Fitting a minibinder to a DUF2795 protein

A valine near the start of a helix offers an exposed hydrophobic knob on the target, a DUF2795 domain-containing protein from Archangium. The starting design, a minibinder of 75 residues, meets this valine with both its first and third helices.

Target sequence: MGGPAPLAQPLHKALLGAVFPLSTEQLVLLARENEAPSVVLSLLGNLAPREFESLDAVQHALESQARETEEPTEPSLTPMPHR

Starting binder: SVREKLEELLEVIEALIELMRDSKRYARRAEKIKEKVEKNAEKISEETIERLNERLVAIYKNYLEAKREEAEKNN

This is the structural model for those sequences.
Amino acid sequence: MGGPAPLAQPLHKALLGAVFPLSTEQLVLLARENEAPSVVLSLLGNLAPREFESLDAVQHALESQARETEEPTEPSLTPMPHR
Amino acid sequence: SVREKLEELLEVIEALIELMRDSKRYARRAEKIKEKVEKNAEKISEETIERLNERLVAIYKNYLEAKREEAEKNN
């Protein structure tokens, strides 16, 4: 059966016992303490430095990285200003 | 312990293949690693598992860099 997201189970195991909010750095430290595989540690470590409010937010960020590149600091202007 | 690590590796490989589905190049690289793991599952050492983890990290990082560069060109 297809799960809802490909990283759900590996992340759940890696971040067992997480108490949110957690920063990117704290996620890596927790996953290391949980003896997560090196590839999982690297996935978490590649996230931009920010705070995450839930496991779902972490998972979504990882999946969003695969679809979208990180936005530049320049805001994405409205493509067309209305009159 | 080795078997547990191997099972975890395979779970992550399958997840990465799904994440990189939009790029045949990188998804195929991960698929080849999966095939090697499956063929050699009974003989694979812990040291080899760690090396395969490192290769998967490199593949995924290269994939992300390629995606970032494509997005920049579209701007």

That valine is target V39, and binder V12, N53 and V57 gather around it. Helix 1 of the binder also reaches target P6, L7 and K13, while helix 3 runs past target L43 and Q65. Every structure and every verdict on binding here comes from computation, not measurement.

Each round mutates the reference, meaning the best binder so far, and its mutations are carried forward only if they improve on it.

Round 1 tries L19F, which seems to diminish predicted affinity. The leucine, on helix 1, rests against target P6, L7 and E63. Phenylalanine is also hydrophobic, but its rigid ring may be too bulky here. The variant cannot be placed reliably on the target, so this remains an inference.

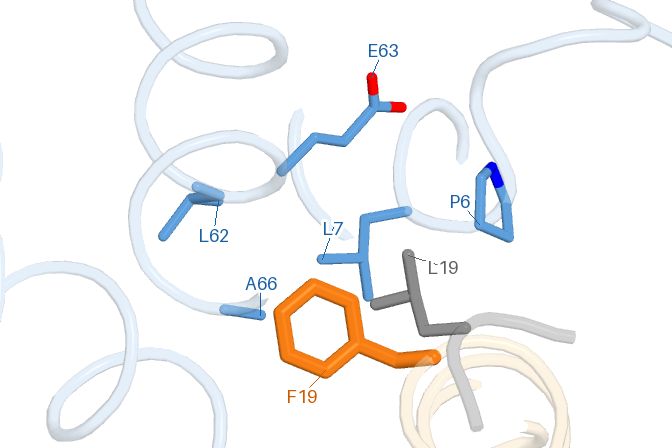
L19F, with the old side chain in gray, the new one in orange, and target P6, L7, L62, E63 and A66 in blue. The close-ups each come from a single predicted structure, whose polar contacts are dashed; a bond that most other predictions lack is treated as absent in the text.

In round 2, predicted binding after Y60D+Y63E is worse than that of the reference. On helix 3, Y60 covers target L43, while Y63 has no lasting partner. No dependable complex emerges for the variant. A carboxylate would be a poor cover for leucine, but the two mutations are not tested apart.

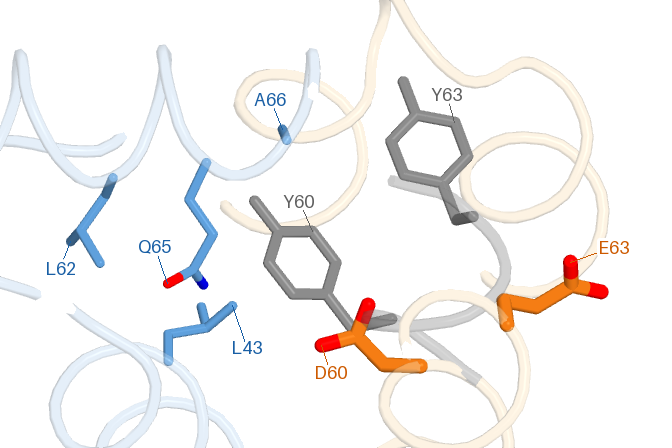
Y60D+Y63E beside target L43, L62, Q65 and A66.

The R3E+K24P variant of round 3 is expected to bind the target about as well as the reference. Neither position, on helices 1 and 2 respectively, engages the target before or after, which may explain why such drastic changes pass unnoticed.

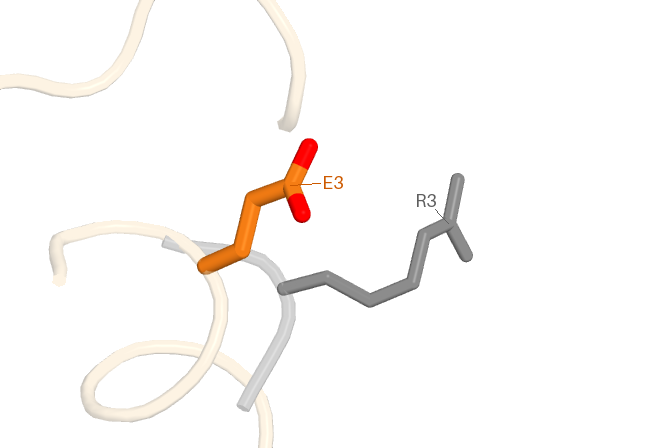
R3E, with no target residue near enough to draw.

In round 4, D22G+N53S appears to enhance modelled affinity. Binder loop position 22 stays clear of the target. On helix 3, N53 touches target S38 and V39 and hydrogen bonds to the V39 backbone, whereas serine simply rests on V39. The binder shifts, and its E50 loses a hydrogen bond to target S38. A smaller side chain may allow better seating, although the glycine could also contribute. Both mutations enter the reference.

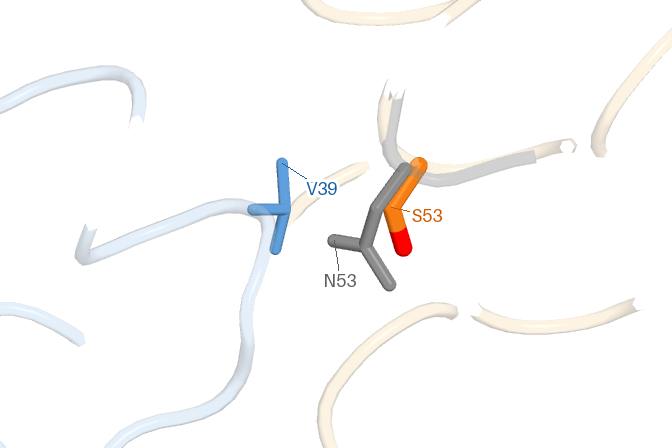
N53S at target V39, with the old binder laid onto the new pose.

Binding after E11K+L19H, in round 5, is predicted to be far worse than that of the reference. On helix 1, E11 touches target P10 and forms a salt bridge with K13, and binder L19 lies against target P6, L7 and E63. The variant has no trustworthy placement. Plausibly, lysine repels target K13 while histidine brings polarity to a largely hydrophobic patch.

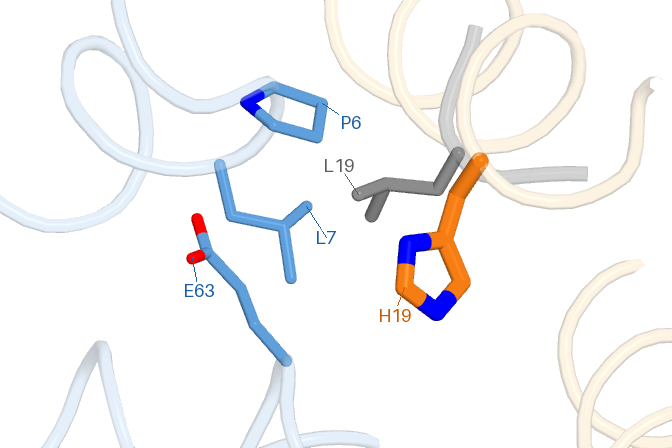
L19H near target P6, L7 and E63.

Round 6 gives the E8F+E65D variant, computed to bind about as well as the reference. On helix 1, E8 touches only target P37, while phenylalanine also spreads over P10, K13, A14 and A36. On helix 3, position 65 lets go of target L77. The binder moves, gaining hydrophobic contacts but losing the hydrogen bond from its Y60 to the backbone of target L62. A broader footprint need not be a better one.

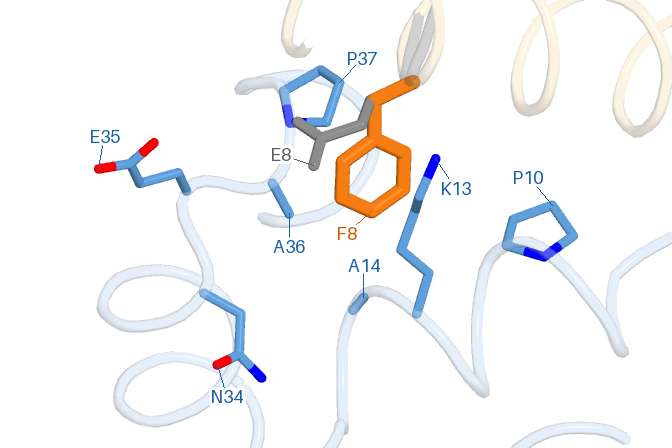
E8F among target P10, K13, A14, A36 and P37, with the old binder overlaid on the new pose.

In round 7, E8Y+K61R seems to leave predicted affinity intact. Tyrosine covers the same patch as phenylalanine and adds hydrogen bonds to the backbone of target P10 and A14. On helix 3, K61 grazes target N46, and arginine finds no stable partner. The binder again shifts and loses its Y60 hydrogen bond, so gains and losses may cancel.

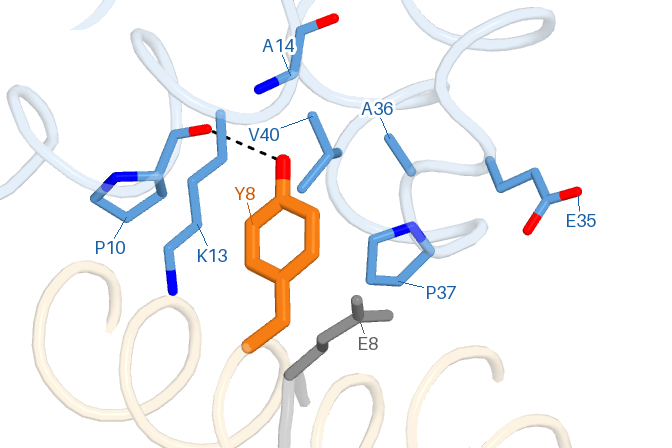
E8Y beside target P10, K13, A14, A36 and P37.

The V57A variant of round 8 is predicted to bind the target better. On helix 3, valine presses on target V39, S42 and L43, while alanine touches only V39. As the binder resettles, its L16 reaches target L43, its L19 reaches target A66, and its E50 regains the bond to target S38, though binder S53 and Y60 give up contacts. The valine may have been propping the surfaces apart. V57A is kept.

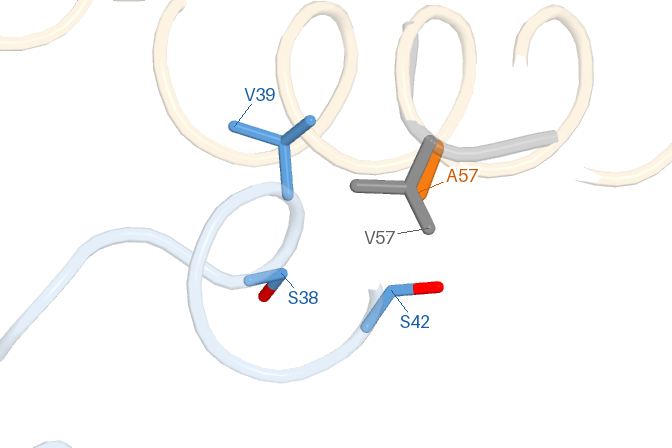
V57A facing target S38, V39 and S42, with the old binder superposed on the new pose.

In round 9, modelled binding after E18Y+M20I is better than that of the reference. Near the end of helix 1, E18 touches target P6, and tyrosine extends that contact to target E63. Binder position 20 stays off the interface. Nearby packing rearranges, with binder L19 replacing L16 against target L43. Trading a negative charge for a ring near a target glutamate is a plausible benefit, though isoleucine might help internally. Both are carried forward.

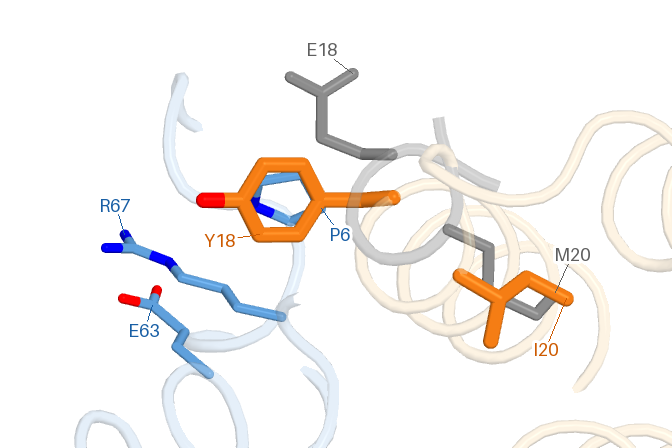
E18Y+M20I with target P6, E63 and R67.

Round 10 tests E8Q+A15Y, which appears to lower computed affinity. Glutamine keeps the contact with target P37 but loses K13. On helix 1, A15 sits against target P6 and L7, whereas tyrosine reaches across L7, L43 and L62. Binder Y18 then loses target P6 and binder L19 loses target L7, suggesting that the ring crowds its neighbours.

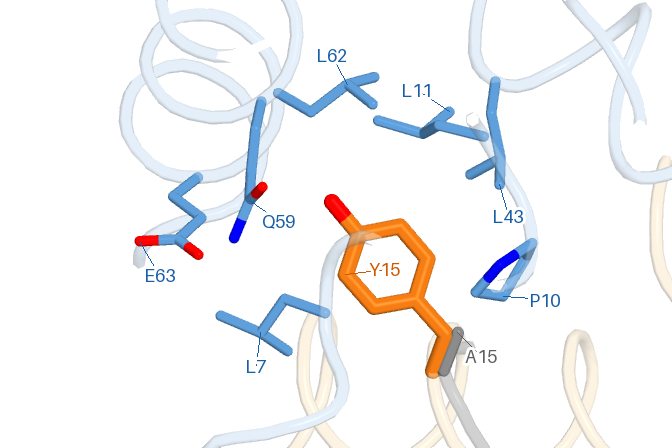
A15Y among target L7, P10, L43 and L62.

The E8L+L64F variant in round 11 is expected to bind the target worse. Leucine retains the contacts of E8 with target K13 and P37 and adds P10. On helix 3, phenylalanine meets target N46 and Q65 just as L64 does. The contacts do not explain the decline.

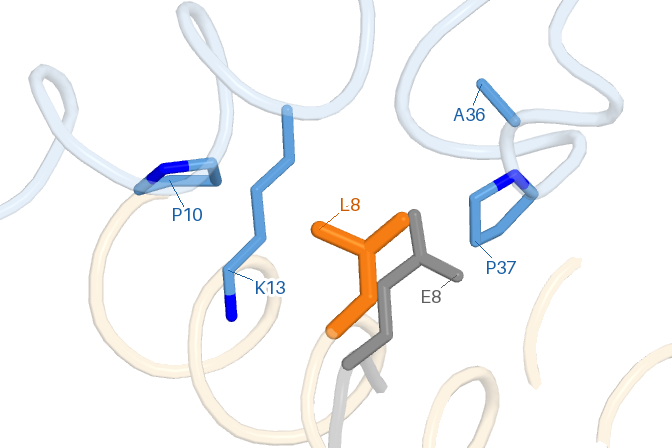
E8L beside target P10, K13, A36 and P37.

In round 12, predicted binding after E14Q+Y18I falls below that of the reference. On helix 1, position 14 loses only a glancing touch on target P6. Isoleucine at 18 keeps target P6 but not E63, and binder L19 slips off target L43. The reach of the tyrosine probably matters, although its effect is not isolated.

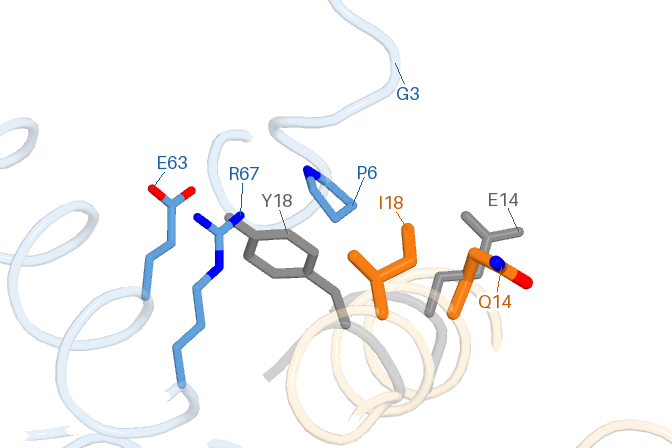
E14Q+Y18I near target G3, P6, E63 and R67.

L64P, in round 13, seems to diminish predicted affinity sharply. Leucine lies against target N46 and Q65, while proline meets T69 instead. Despite new contacts elsewhere, binder Y63 loses its packing and backbone hydrogen bond with target A66. Proline lacks the amide hydrogen that a helix relies on, so it likely distorts this stretch of helix 3.

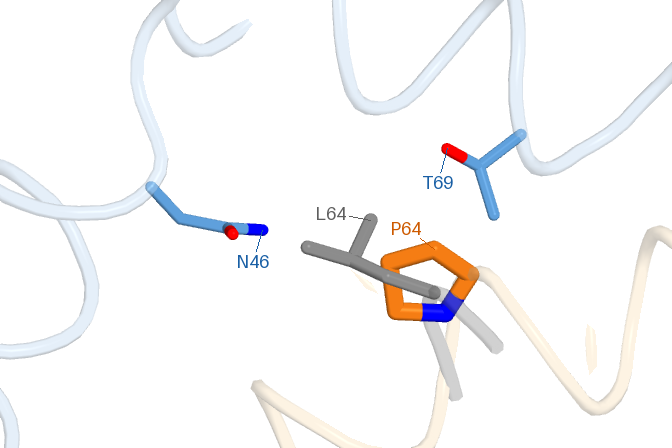
L64P with target N46 and T69, the old binder laid onto the new pose.

Round 14 brings the E11D+K61E variant, which is computed to bind the target better. Binder E11 by now only skims target P6, Q9 and P10, and the shorter aspartate settles on P10. Binder K61 has no steady partner, but glutamate hydrogen bonds to target S42 and N46, whose hydroxyl and amide suit a carboxylate. Binder Y18 also gains a hydrogen bond to target E63. Either mutation may contribute, and both join the reference.

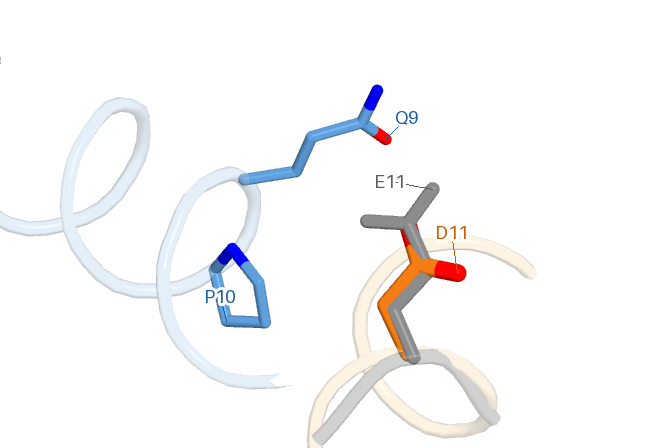
E11D beside target Q9 and P10.

In round 15, D11T+A57V appears to weaken modelled affinity. Threonine touches target P10 as aspartate does. Valine extends from target V39 onto S38 and S42, while binder S53 loses the hydrogen bonds it now makes to the backbone of target S38 and V39. This fits the idea that binder position 57 has little room to spare.

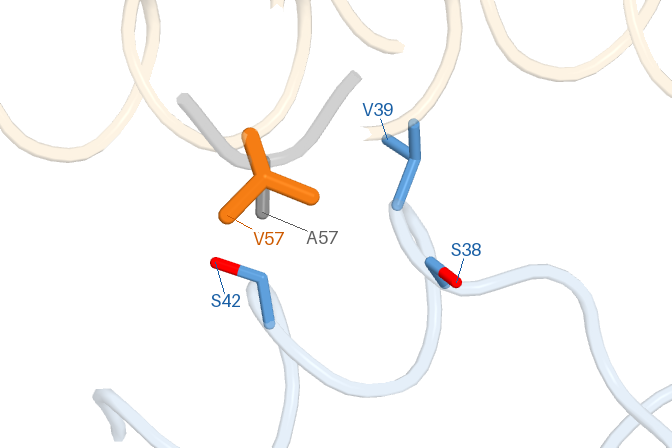
A57V facing target S38, V39 and S42.

Binding after E54Q+E65R, in round 16, is predicted to be on par with that of the reference. Both positions lie on helix 3. Residue 54 only brushes target S38 in either form, and residue 65 holds no contact, so their charges seem to matter little.

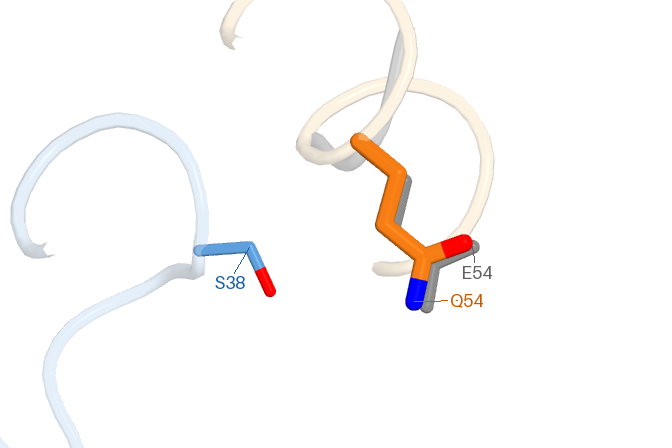
E54Q near target S38.

The E50T+S53T variant of round 17 is expected to bind the target worse. Binder position 50 has no lasting contact before or after. Threonine at 53 leans on target P37 and V39, without the hydrogen bonds that serine makes to the backbone of target S38 and V39. Its extra methyl group may keep the hydroxyl out of position.

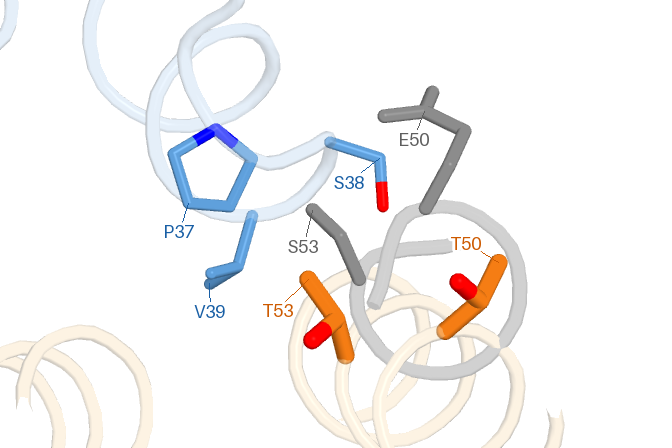
E50T+S53T with target P37, S38 and V39.

In round 18, A15Y+E70A seems to reduce predicted affinity. Position 70, on helix 3, is off the interface in both forms. Tyrosine adds target L43 to the alanine's P6 and L7, but binder Y18 loses target P6 and its bond to E63, and binder L19 loses target L7. The echo of round 10 points to crowding at position 15.

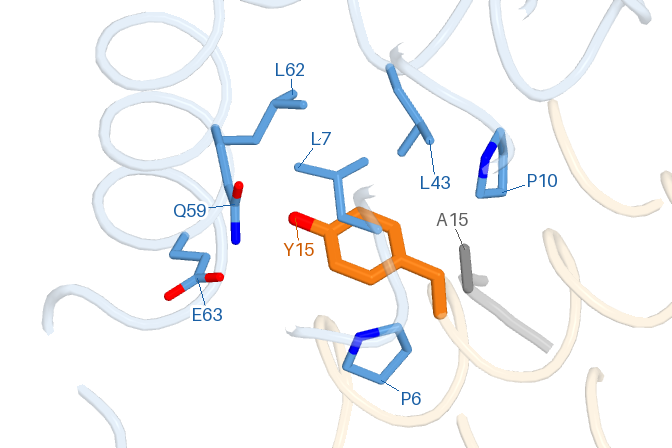
A15Y among target P6, L7, L43 and E63.

The best design is therefore the reference from round 14, carrying E11D+E18Y+M20I+D22G+N53S+V57A+K61E. It is predicted to bind far better than the starting design, and its interface is modelled with confidence.

Final binder: SVREKLEELLDVIEALIYLIRGSKRYARRAEKIKEKVEKNAEKISEETIERLSERLAAIYENYLEAKREEAEKNN

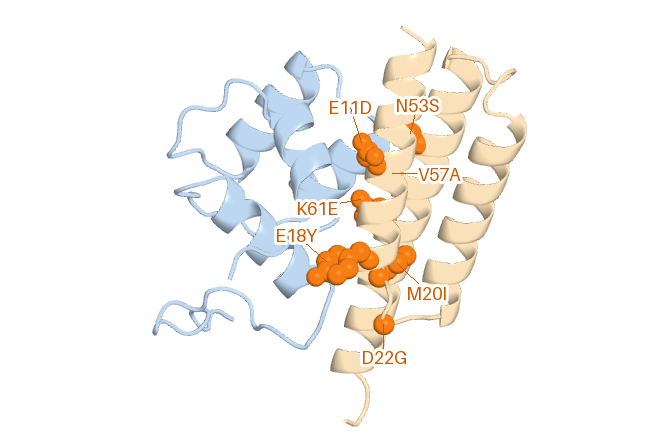
The final complex, with the target in pale blue, the binder in pale orange and side chains that differ from the start as orange spheres.

On binder helix 1, the predictions favor a close hydrophobic fit: V12 on target V39 and V40, a small A15 against target P6 and L7, and L19 among target L7, L43, L62 and A66. Tyrosine at binder position 18 spans target P6 and E63. At the edge, binder E8 lies by target K13 and P37 and binder D11 by target P10, and aromatic rings at position 8 bring no evident gain.

On helix 3, they favor small residues around target V39, with serine at 53 to bond to the backbone and alanine at 57, the only improvement demonstrated by a lone mutation. Binder Y60 covers target L43, E61 accepts hydrogen bonds from target S42 and N46, and binder Y63 and L64 hold the region around target Q65 and A66. The predictions argue against proline at binder position 64 and phenylalanine at 19 and, less directly because the mutations come in pairs, against histidine at 19, bulk at 15, branching at 53 and acids in place of the helix 3 tyrosines.